# Refining a Minibinder Against Lysyl Oxidase

The starting design is a helical minibinder of 92 residues, set against several strands and loops of a lysyl oxidase from Actinomycetes. Every structure and binding verdict here comes from computation, not measurement.

Target sequence, possibly a single domain: MRSLPAEDVHVRPADGGLELRFTAALANAGDGPLVLMPDEAGDCPEGQRHASQLVHRDVDGDDSFDPDRDTATRRFPAGCMVFHPDHDHWHFDASAGYALTRPGESRPVSATEKVSFCMRDNRRLEGERWADASEHYGDCERDTVQGVTPGFADIYDADLPGQALKLPDDLEDGVYCLELTADPEGLIRETDDEDNSSVVAVELAGQEASRQSGNDECG

Starting binder: MSEAYELLKAIINAFKAGDVDRLIELRRQLLDKYGGNVDAAMAFMDEVAAVYKKLEASGDSELLKGAEDFNMEYMKHNFGQFFKKEAKKRNQ

Here is the predicted structure of the unmutated complex.
């Protein structure tokens, strides 16, 4: 799983200041599904349950995920899930994290951690590799099993709660680095060494933000 | 023995044998039993899952020996996805 580069980047007034808003996507370009479910093991805060990741056995060496045939799984601990009674489904507690930094610096000017989502097959990835991919996860309200199929991403629109970073008062105009990270606590087992983060360069000028076409300043 | 228990036994035995074709057949048979009604078939799978939970809690089932990689909730999810896909085909 990795976070795709931020889209729809803009500044909006918020409660006595400004916030930077953006669309995020958690994509699975790997060979197997991400599969999560709540269970009763382990230690989580009140109102939460342990999350288990289910990892499919590669019984035939075929590279392709086939949900009708690939049914044997192993469980791994993956942190916690939170049930939202008002939404009637479970969220994975540490699905994503966001940070805005000055180029060349390591301390963010704004950050949020532990943005939570219910994982689902929202949009197919582009390209011929994924043209025949079929969705298998998407009923967060009635199914405790959630996930992202190879060839899909889960999309979080810029106008959703949590899709923002509060900007400090009197932040200087200039170029900033917006980093989006999937699974920032490293709770998900992956078969690839792929970086789970993306970075875009964003020019901030007062109440205006624009995503730059390159990100050389952000490393 | 209950119909839910008999289906659970068939599922677990097919799982332990690696008999994927049998698992697919069991999914189709259950949907057909309910005339293609996905909600009714899934309500029965809820009964199957309840039987599994009691069997697992007893700690004393020969059936569960060799089924350590079996996950009842994931199997129920797979049945549900199969049912939705199959019902769409039949409504075309």
């Amino acid at each position: 799983m990795r976070s795709l580069p931020a889209e729809d980047v803009h500044v909006r007034p918020a409660d006595g200041g400004l916030e930077l808003r953006f669309t995020a996507a958690l994509a699975n370009a790997g060979d197997g599904p991400l599969v999560l479910m709540p269970d009763e093991a382990g230690d989580c805060p009140e109102g939460q349950r342990h999350a288990s990741q289910l990892v499919h056995r590669d019984v035939d060496g075929d590279d392709s995920f086939d949900p009708d045939r690939d049914t044997a799984t192993r469980r791994f601990p993956a942190g916690c899930m939170v049930f939202h009674p008002d939404h009637d489904h479970w969220h994975f507690d540490a699905s994503a994290g966001y940070a805005l930094t000055r180029p060349g610096e390591s301390r963010p000017v704004s950050a949020t951690e532990k943005v939570s989502f219910c994982m689902r097959d929202n949009r197919r990835l582009e390209g011929e590799r994924w043209a025949d991919a079929s969705e298998h996860y998407g009923d967060c309200e009635r199914d405790t099993v959630q996930g992202v199929t190879p060839g899909f991403a889960d999309i979080y629109d810029a106008d959703l709660p949590g899709q923002a970073l509060k900007l400090p008062d009197d932040l200087e105009d200039g170029v900033y680095c917006l980093e989006l990270t999937a699974d920032p606590e490293g709770l998900i087992r992956e078969t690839d060494d792929e970086d789970n983060s993306s970075v875009v360069a964003v020019e901030l000028a007062g109440q205006e933000a624009s995503r730059q076409s390159g990100n050389d300043e952000c490393g | 023995m209950s119909e839910a228990y008999e289906l659970l036994k068939a599922i677990i035995n097919a799982f332990k044998a690696g008999d994927v074709d049998r698992l697919i057949e069991l999914r189709r048979q259950l949907l057909d039993k309910y005339g293609g009604n996905v909600d009714a078939a899934m309500a029965f799978m809820d009964e199957v899952a309840a039987v599994y939970k009691k069997l697992e809690a007893s700690g004393d089932s020969e059936l569960l020996k060799g089924a350590e990689d079996f996950n009842m909730e994931y199997m129920k999810h797979n049945f549900g996805q199969f049912f939705k896909k199959e019902a769409k085909k039949r409504n075309q």

On binder helix 4, Tyr74 lies among target Val35, Leu54, His56, Thr73 and Val145, while binder His77 and Gln81 meet target His136. Salt bridges join binder Asp21, Asp69, Lys84 and Lys85 to target Arg69, Arg57, Asp139 and Asp68, respectively. Each trial makes replacements in the best binder so far, called the incumbent.

## Trial 1

In a word, the prediction for Ile24Leu + Glu73Ala + Lys85Leu is worse. In the incumbent, Ile24 grazes target Asp68 and Arg69, Glu73 rests on target Met37, and Lys85 pairs with target Asp68. Leucine cannot keep that salt bridge, and alanine offers less packing surface. Either loss could matter, but the variant has no reliable pose to inspect. The starting design stays.

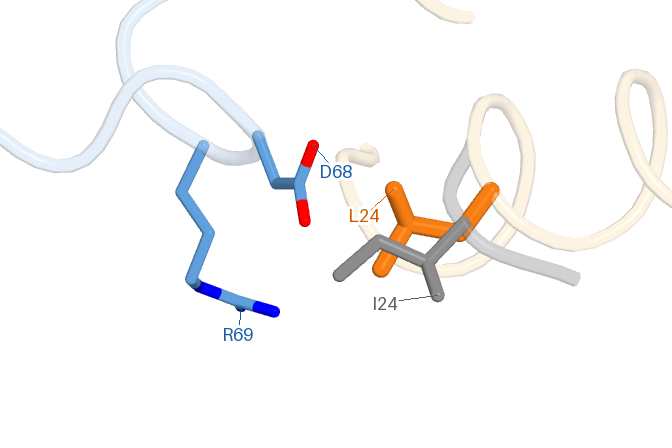
Ile24Leu beside target Asp68 and Arg69, with the old side chain gray, the new one orange and target residues blue. Only one of the repeated predictions is pictured each time, with dashes for its possible hydrogen bonds; the text follows the consensus of the predictions, so the two can differ.

## Trial 2

The predicted effect of Lys53Leu + Asp69Lys + Phe82Glu on affinity is strongly detrimental. No dependable pose emerges, but repulsion is a plausible cause. Binder loop position 69 turns positive where it paired with target Arg57, and binder position 82 turns negative near target Asp68. Binder Lys53, on helix 3, only brushes target Glu40 in the incumbent. All three replacements are dropped.

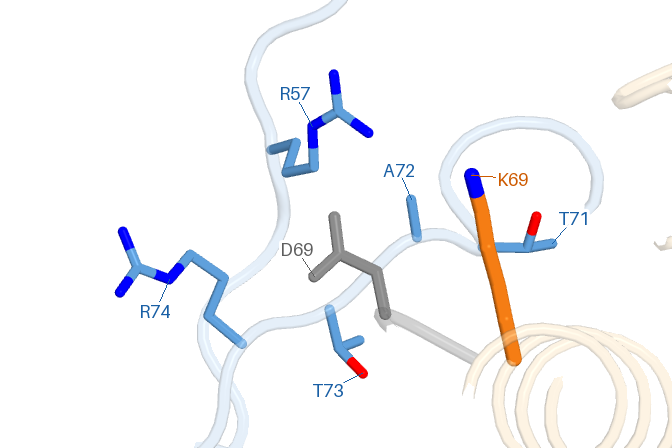
Asp69Lys laid onto the incumbent's pose, near target Arg57 and Thr73.

## Trial 3

After Val20Ile + Gln81Asn + Lys85Glu, the binder is expected to hold the target far more loosely than the incumbent does. Its placement is uncertain. The first two replacements alter side chains that rest on target Arg69 and His136, respectively. The third reverses the charge facing target Asp68, probably turning attraction into repulsion. The incumbent stands.

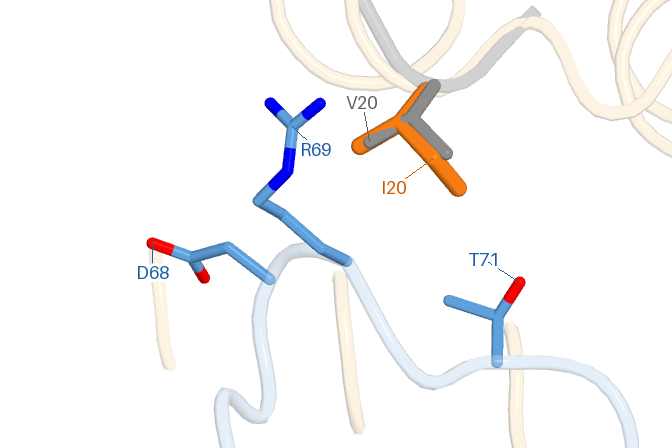
Val20Ile laid onto the incumbent's pose, near target Asp68, Arg69 and Thr71.

## Trial 4

Next to the incumbent, the His77Tyr variant is predicted to bind better. On helix 4, histidine contacts target His136, Tyr137 and Val145 and hydrogen-bonds to target Asp143. Tyrosine keeps the packing against Tyr137 and Val145 but bonds to the His136 backbone instead. Binder Gln81 also gains a bond to that backbone, while binder Arg27 and Met75 settle against target Asp68 and Thr71.

The larger ring seems to seat the binder more snugly. Because it is the only replacement, His77Tyr earns the credit, and it is carried forward.

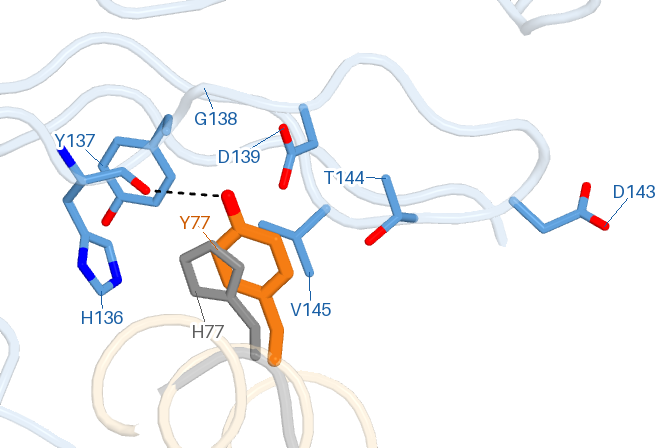
His77Tyr among target His136, Tyr137, Asp143 and Val145.

## Trial 5

In mutant Asp69Thr + Asn71Val + Tyr74Asn, predicted binding is diminished. Binder position 69 loses its salt bridge to target Arg57 and its backbone bond to target Thr73, and binder Val71 makes no lasting contact. Binder Asn74 touches only target Leu54, giving up tyrosine's broad packing and its hydrogen bonds to target His56 and Tyr137. The losses at 69 and 74 probably both contribute, and the variant is discarded.

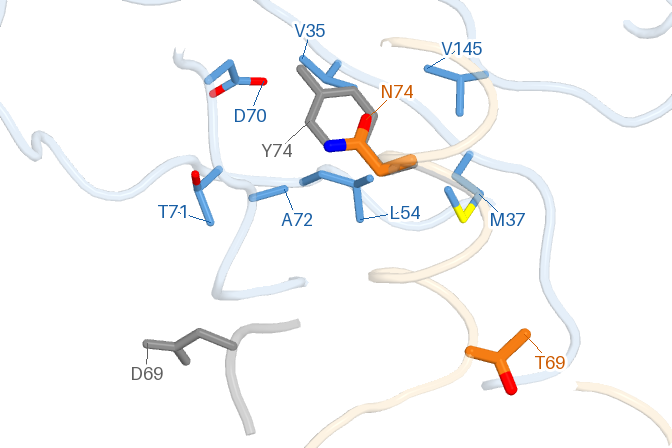
Tyr74Asn and Asp69Thr with target Val35, Leu54, Ala72 and Val145.

## Trial 6

Summed up in a word, Phe15Leu + Val20His + Met75His is predicted to be neutral. On binder helix 1, Leu15 loses phenylalanine's packing against target Thr71 and Ala72. Binder His75 only grazes Thr71, while binder His20 still rests on target Arg69. Binder Tyr77 loses its bond to the target His136 backbone, and binder Asn71 gains contact with target Leu54. The lost contacts appear dispensable or compensated, and the incumbent is retained.

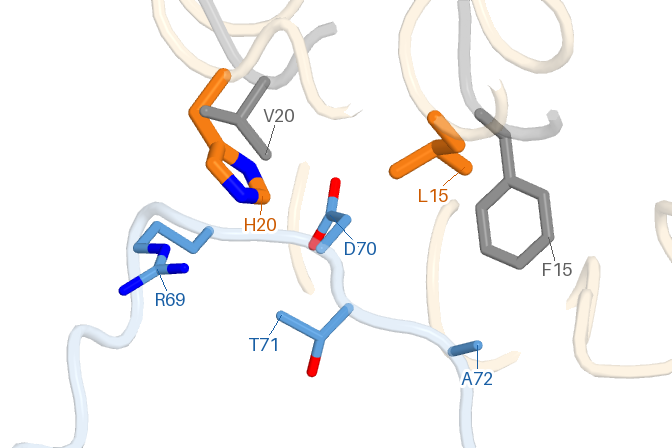
Val20His and Phe15Leu beside target Arg69, Thr71 and Ala72.

## Trial 7

The expected effect of Phe15Gln + Leu23Lys + Glu73Arg on affinity is severely detrimental. Two hydrophobic binder residues near target Thr71 become polar or charged, and the residue resting on target Met37 reverses its charge. Weakened packing among the binder's own helices is possible, but without a trustworthy pose the cause remains open. Nothing is kept.

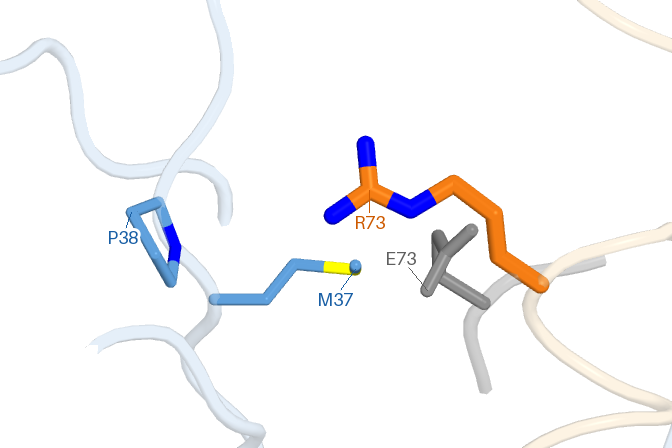
Glu73Arg laid onto the incumbent's pose, near target Met37 and Pro38.

## Trial 8

After Gln81His, the modelled binder grips the target far more loosely than the incumbent does. On helix 4, glutamine lies against target His136 and hydrogen-bonds to its backbone. Histidine may be unable to place its polar atoms suitably, although no reliable pose confirms this. The single replacement shows that this position is sensitive, and Gln81 stays.

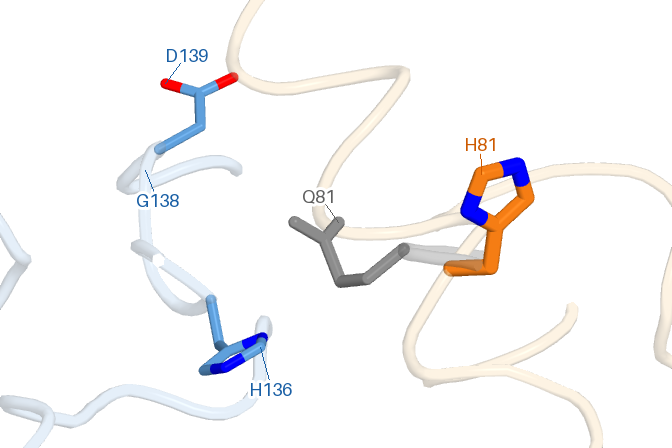
Gln81His near target His136, Gly138 and Asp139.

## Trial 9

Compared with the incumbent, the Gly18Asp + Asp69Trp + Asn71Asp variant is predicted to bind better. All three positions lie in binder loops. Trp69 gives up the salt bridge to target Arg57 but spreads across target Arg57, Ala72, Thr73 and Arg74, keeping the backbone bond to Thr73. Binder Asp71 turns a glancing contact into a salt bridge with target Arg75, whereas Asp18 finds no steady partner. Elsewhere, binder Lys84 pairs with target Asp143, and binder Tyr74 loses its packing against target Val35 and its bond to target Tyr137.

Broad aromatic rings pack well against arginine, so tryptophan and the new charge pair may both help. All three replacements enter the incumbent.

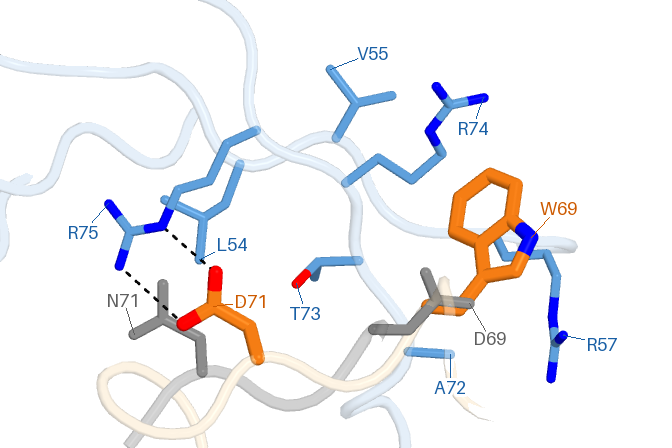
Asp69Trp and Asn71Asp with target Arg57, Thr73, Arg74 and Arg75.

## Trial 10

In mutant Phe15Ile + Val20Ser + Gln81Tyr, computed binding is enhanced. Binder Ile15 keeps contact with target Ala72, adds Thr71, and bonds through its backbone to target Arg57. Binder Ser20 adds a hydrogen bond to target Arg69 that valine's side chain cannot make. Binder Gln81 by now only brushes target Asp143, whereas Tyr81 lies against target Pro67 and His136 and hydrogen-bonds to the latter. Binder Asp18 also gains a salt bridge with Arg57.

Tyrosine's longer reach may supply what histidine lacked in trial 8, but its contribution is not isolated. The set is carried forward.

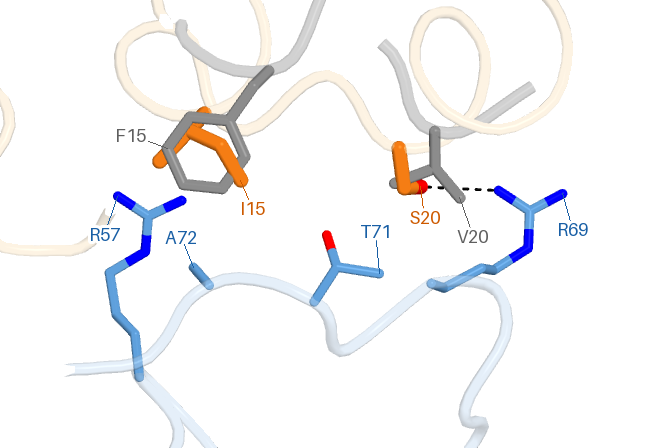
Phe15Ile and Val20Ser with target Arg57, Arg69, Thr71 and Ala72.

## Trial 11

In short, the prediction for Ser20Asn + Arg27Lys + Glu68Arg is far worse. On binder helix 2, Asn20 shifts its hydrogen bond to the backbone of target Arg69, and Lys27 keeps the bond to the target Asp68 backbone but loses arginine's packing. Binder Arg68 still lies against target Arg74, now bringing two positive charges together. That repulsion is a likely contributor, and the incumbent stands.

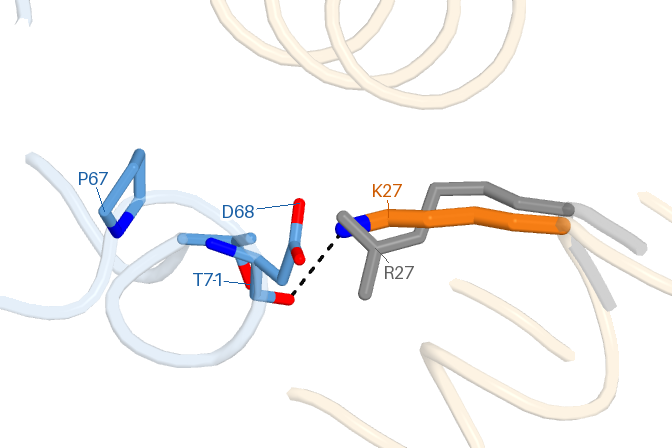
Arg27Lys beside target Pro67, Asp68 and Thr71.

## Trial 12

Little effect on affinity is expected from Phe70Leu. Either side chain at this binder loop position only skims target Thr73. Contacts shift elsewhere: binder Tyr74 regains its bond to target Tyr137, for example, while binder Asn78 loses one to the target Pro67 backbone. Such changes seem to balance, and Phe70 is retained.

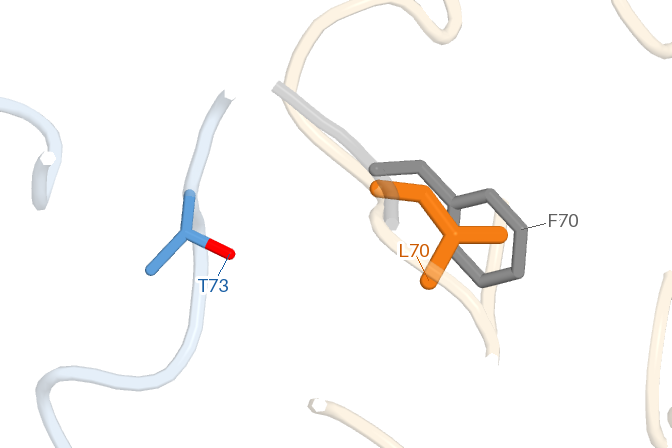
Phe70Leu beside target Thr73.

## Trial 13

After Ile24Lys, the binder is predicted to hold on more loosely than the incumbent does. On helix 2, isoleucine rests against both target Asp68 and Arg69. Lysine forms a salt bridge with the first but brings its charge close to the second. Binder Arg27 meanwhile exchanges its packing and backbone hydrogen bond at Asp68 for a salt bridge. The new ion pairs apparently fail to repay the repulsion and lost contacts, so Ile24 stays.

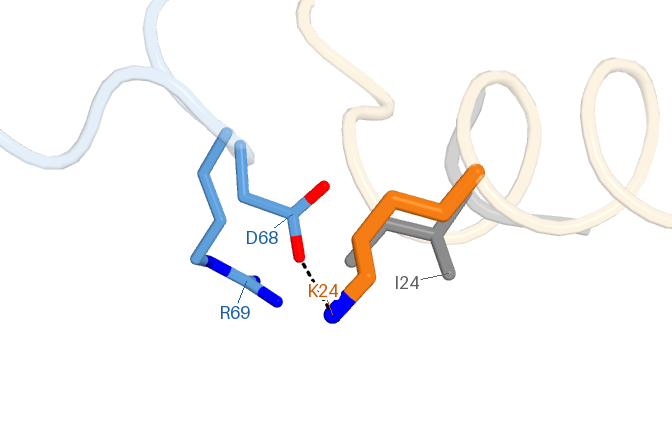
Ile24Lys beside target Asp68 and Arg69.

## Trial 14

Next to the incumbent, the Asp18Gln variant is expected to bind about equally well. The binder's loop aspartate pairs with target Arg57 but also sits near the negative target Asp58. Glutamine simply rests against Arg57. Removing an attraction and a repulsion together may leave little net change. Asp18 remains.

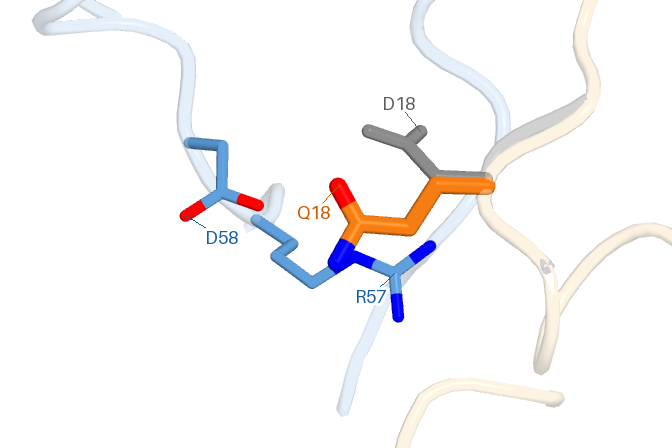
Asp18Gln beside target Arg57 and Asp58.

## Trial 15

In mutant Ser20Phe + Ile24Lys + Trp69Asp, predicted binding is greatly diminished. No dependable pose is found. The replacements remove the hydroxyl that bonds to target Arg69, repeat the lysine that was unfavorable alone, and take away the ring covering target Arg57 and Ala72 through Arg74. Their shares in the loss cannot be separated, and none is adopted.

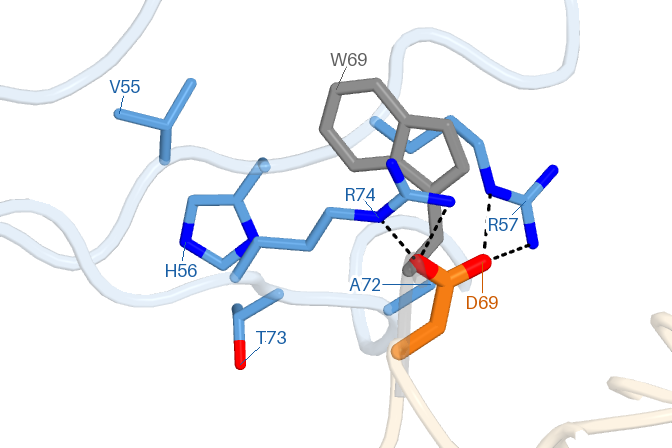
Trp69Asp with target Arg57, Ala72, Thr73 and Arg74.

## Trial 16

The computed effect of Ser20Leu + Asn78Asp + Lys85Leu on affinity is strongly detrimental. In the incumbent, these residues bond to target Arg69, the Pro67 backbone and Asp68, respectively. The variant sits differently, with Leu20 against target Arg75, Phe76 and Pro77, Asp78 against target Pro77, and Leu85 against target Pro45. The lost polar contacts may together help position the binder. The variant is discarded.

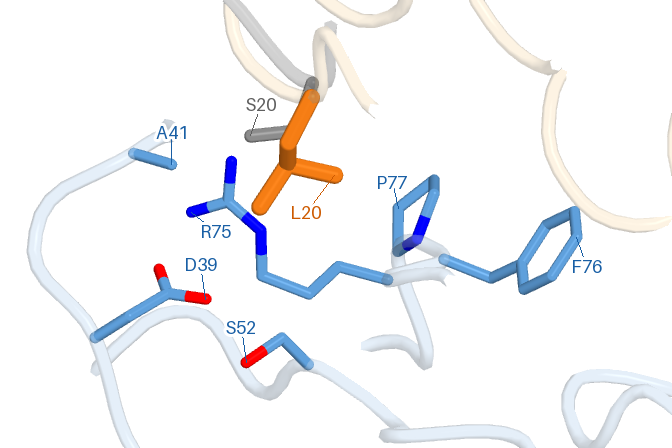
Ser20Leu, with the incumbent laid onto the new pose, near target Arg75, Phe76 and Pro77.

## What the predictions favor

The best design comes from trial 10 and is predicted to bind far better than the start, with a confidently modelled interface. It carries Phe15Ile + Gly18Asp + Val20Ser + Asp69Trp + Asn71Asp + His77Tyr + Gln81Tyr.

Final binder: MSEAYELLKAIINAIKADDSDRLIELRRQLLDKYGGNVDAAMAFMDEVAAVYKKLEASGDSELLKGAEWFDMEYMKYNFGYFFKKEAKKRNQ

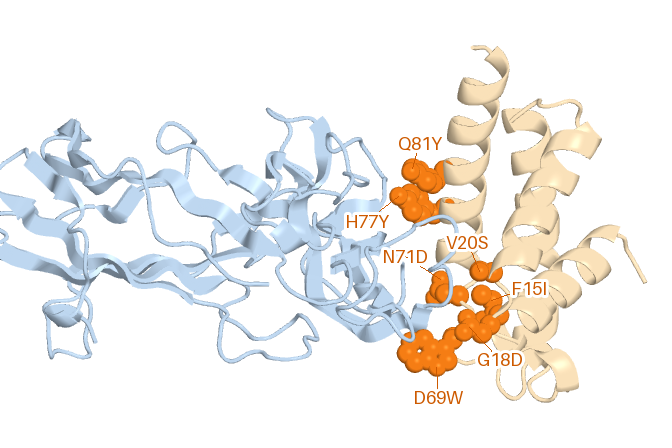
The final complex, with the target pale blue, the binder pale orange and side chains that differ from the start as orange spheres.

The predictions favor large aromatic side chains on the binder: Trp69 across target Arg57 and Ala72 through Arg74, Tyr74 against target Met37, Leu54 and His56, and Tyr77 and Tyr81 hydrogen-bonded to target His136. Of these, only Tyr77 has its benefit shown in isolation.

Around them, the favored binder matches the target's charges, with Asp21 facing target Arg69, Asp71 facing target Arg75, and Lys85 facing target Asp68. Binder Ser20, Arg27 and Asn78 hydrogen-bond to the target loop from Pro67 to Arg69, while binder Ile15 and Ile24 supply uncharged packing. Binder position 18 tolerates glutamine, and position 70 tolerates leucine.

The predictions disfavor histidine at binder position 81 and lysine at 24. Combined replacements also caution against shrinking binder Trp69 or Tyr74, removing the charge of Lys85, or placing positive side chains beside the target's arginines, as at binder positions 68 and 69.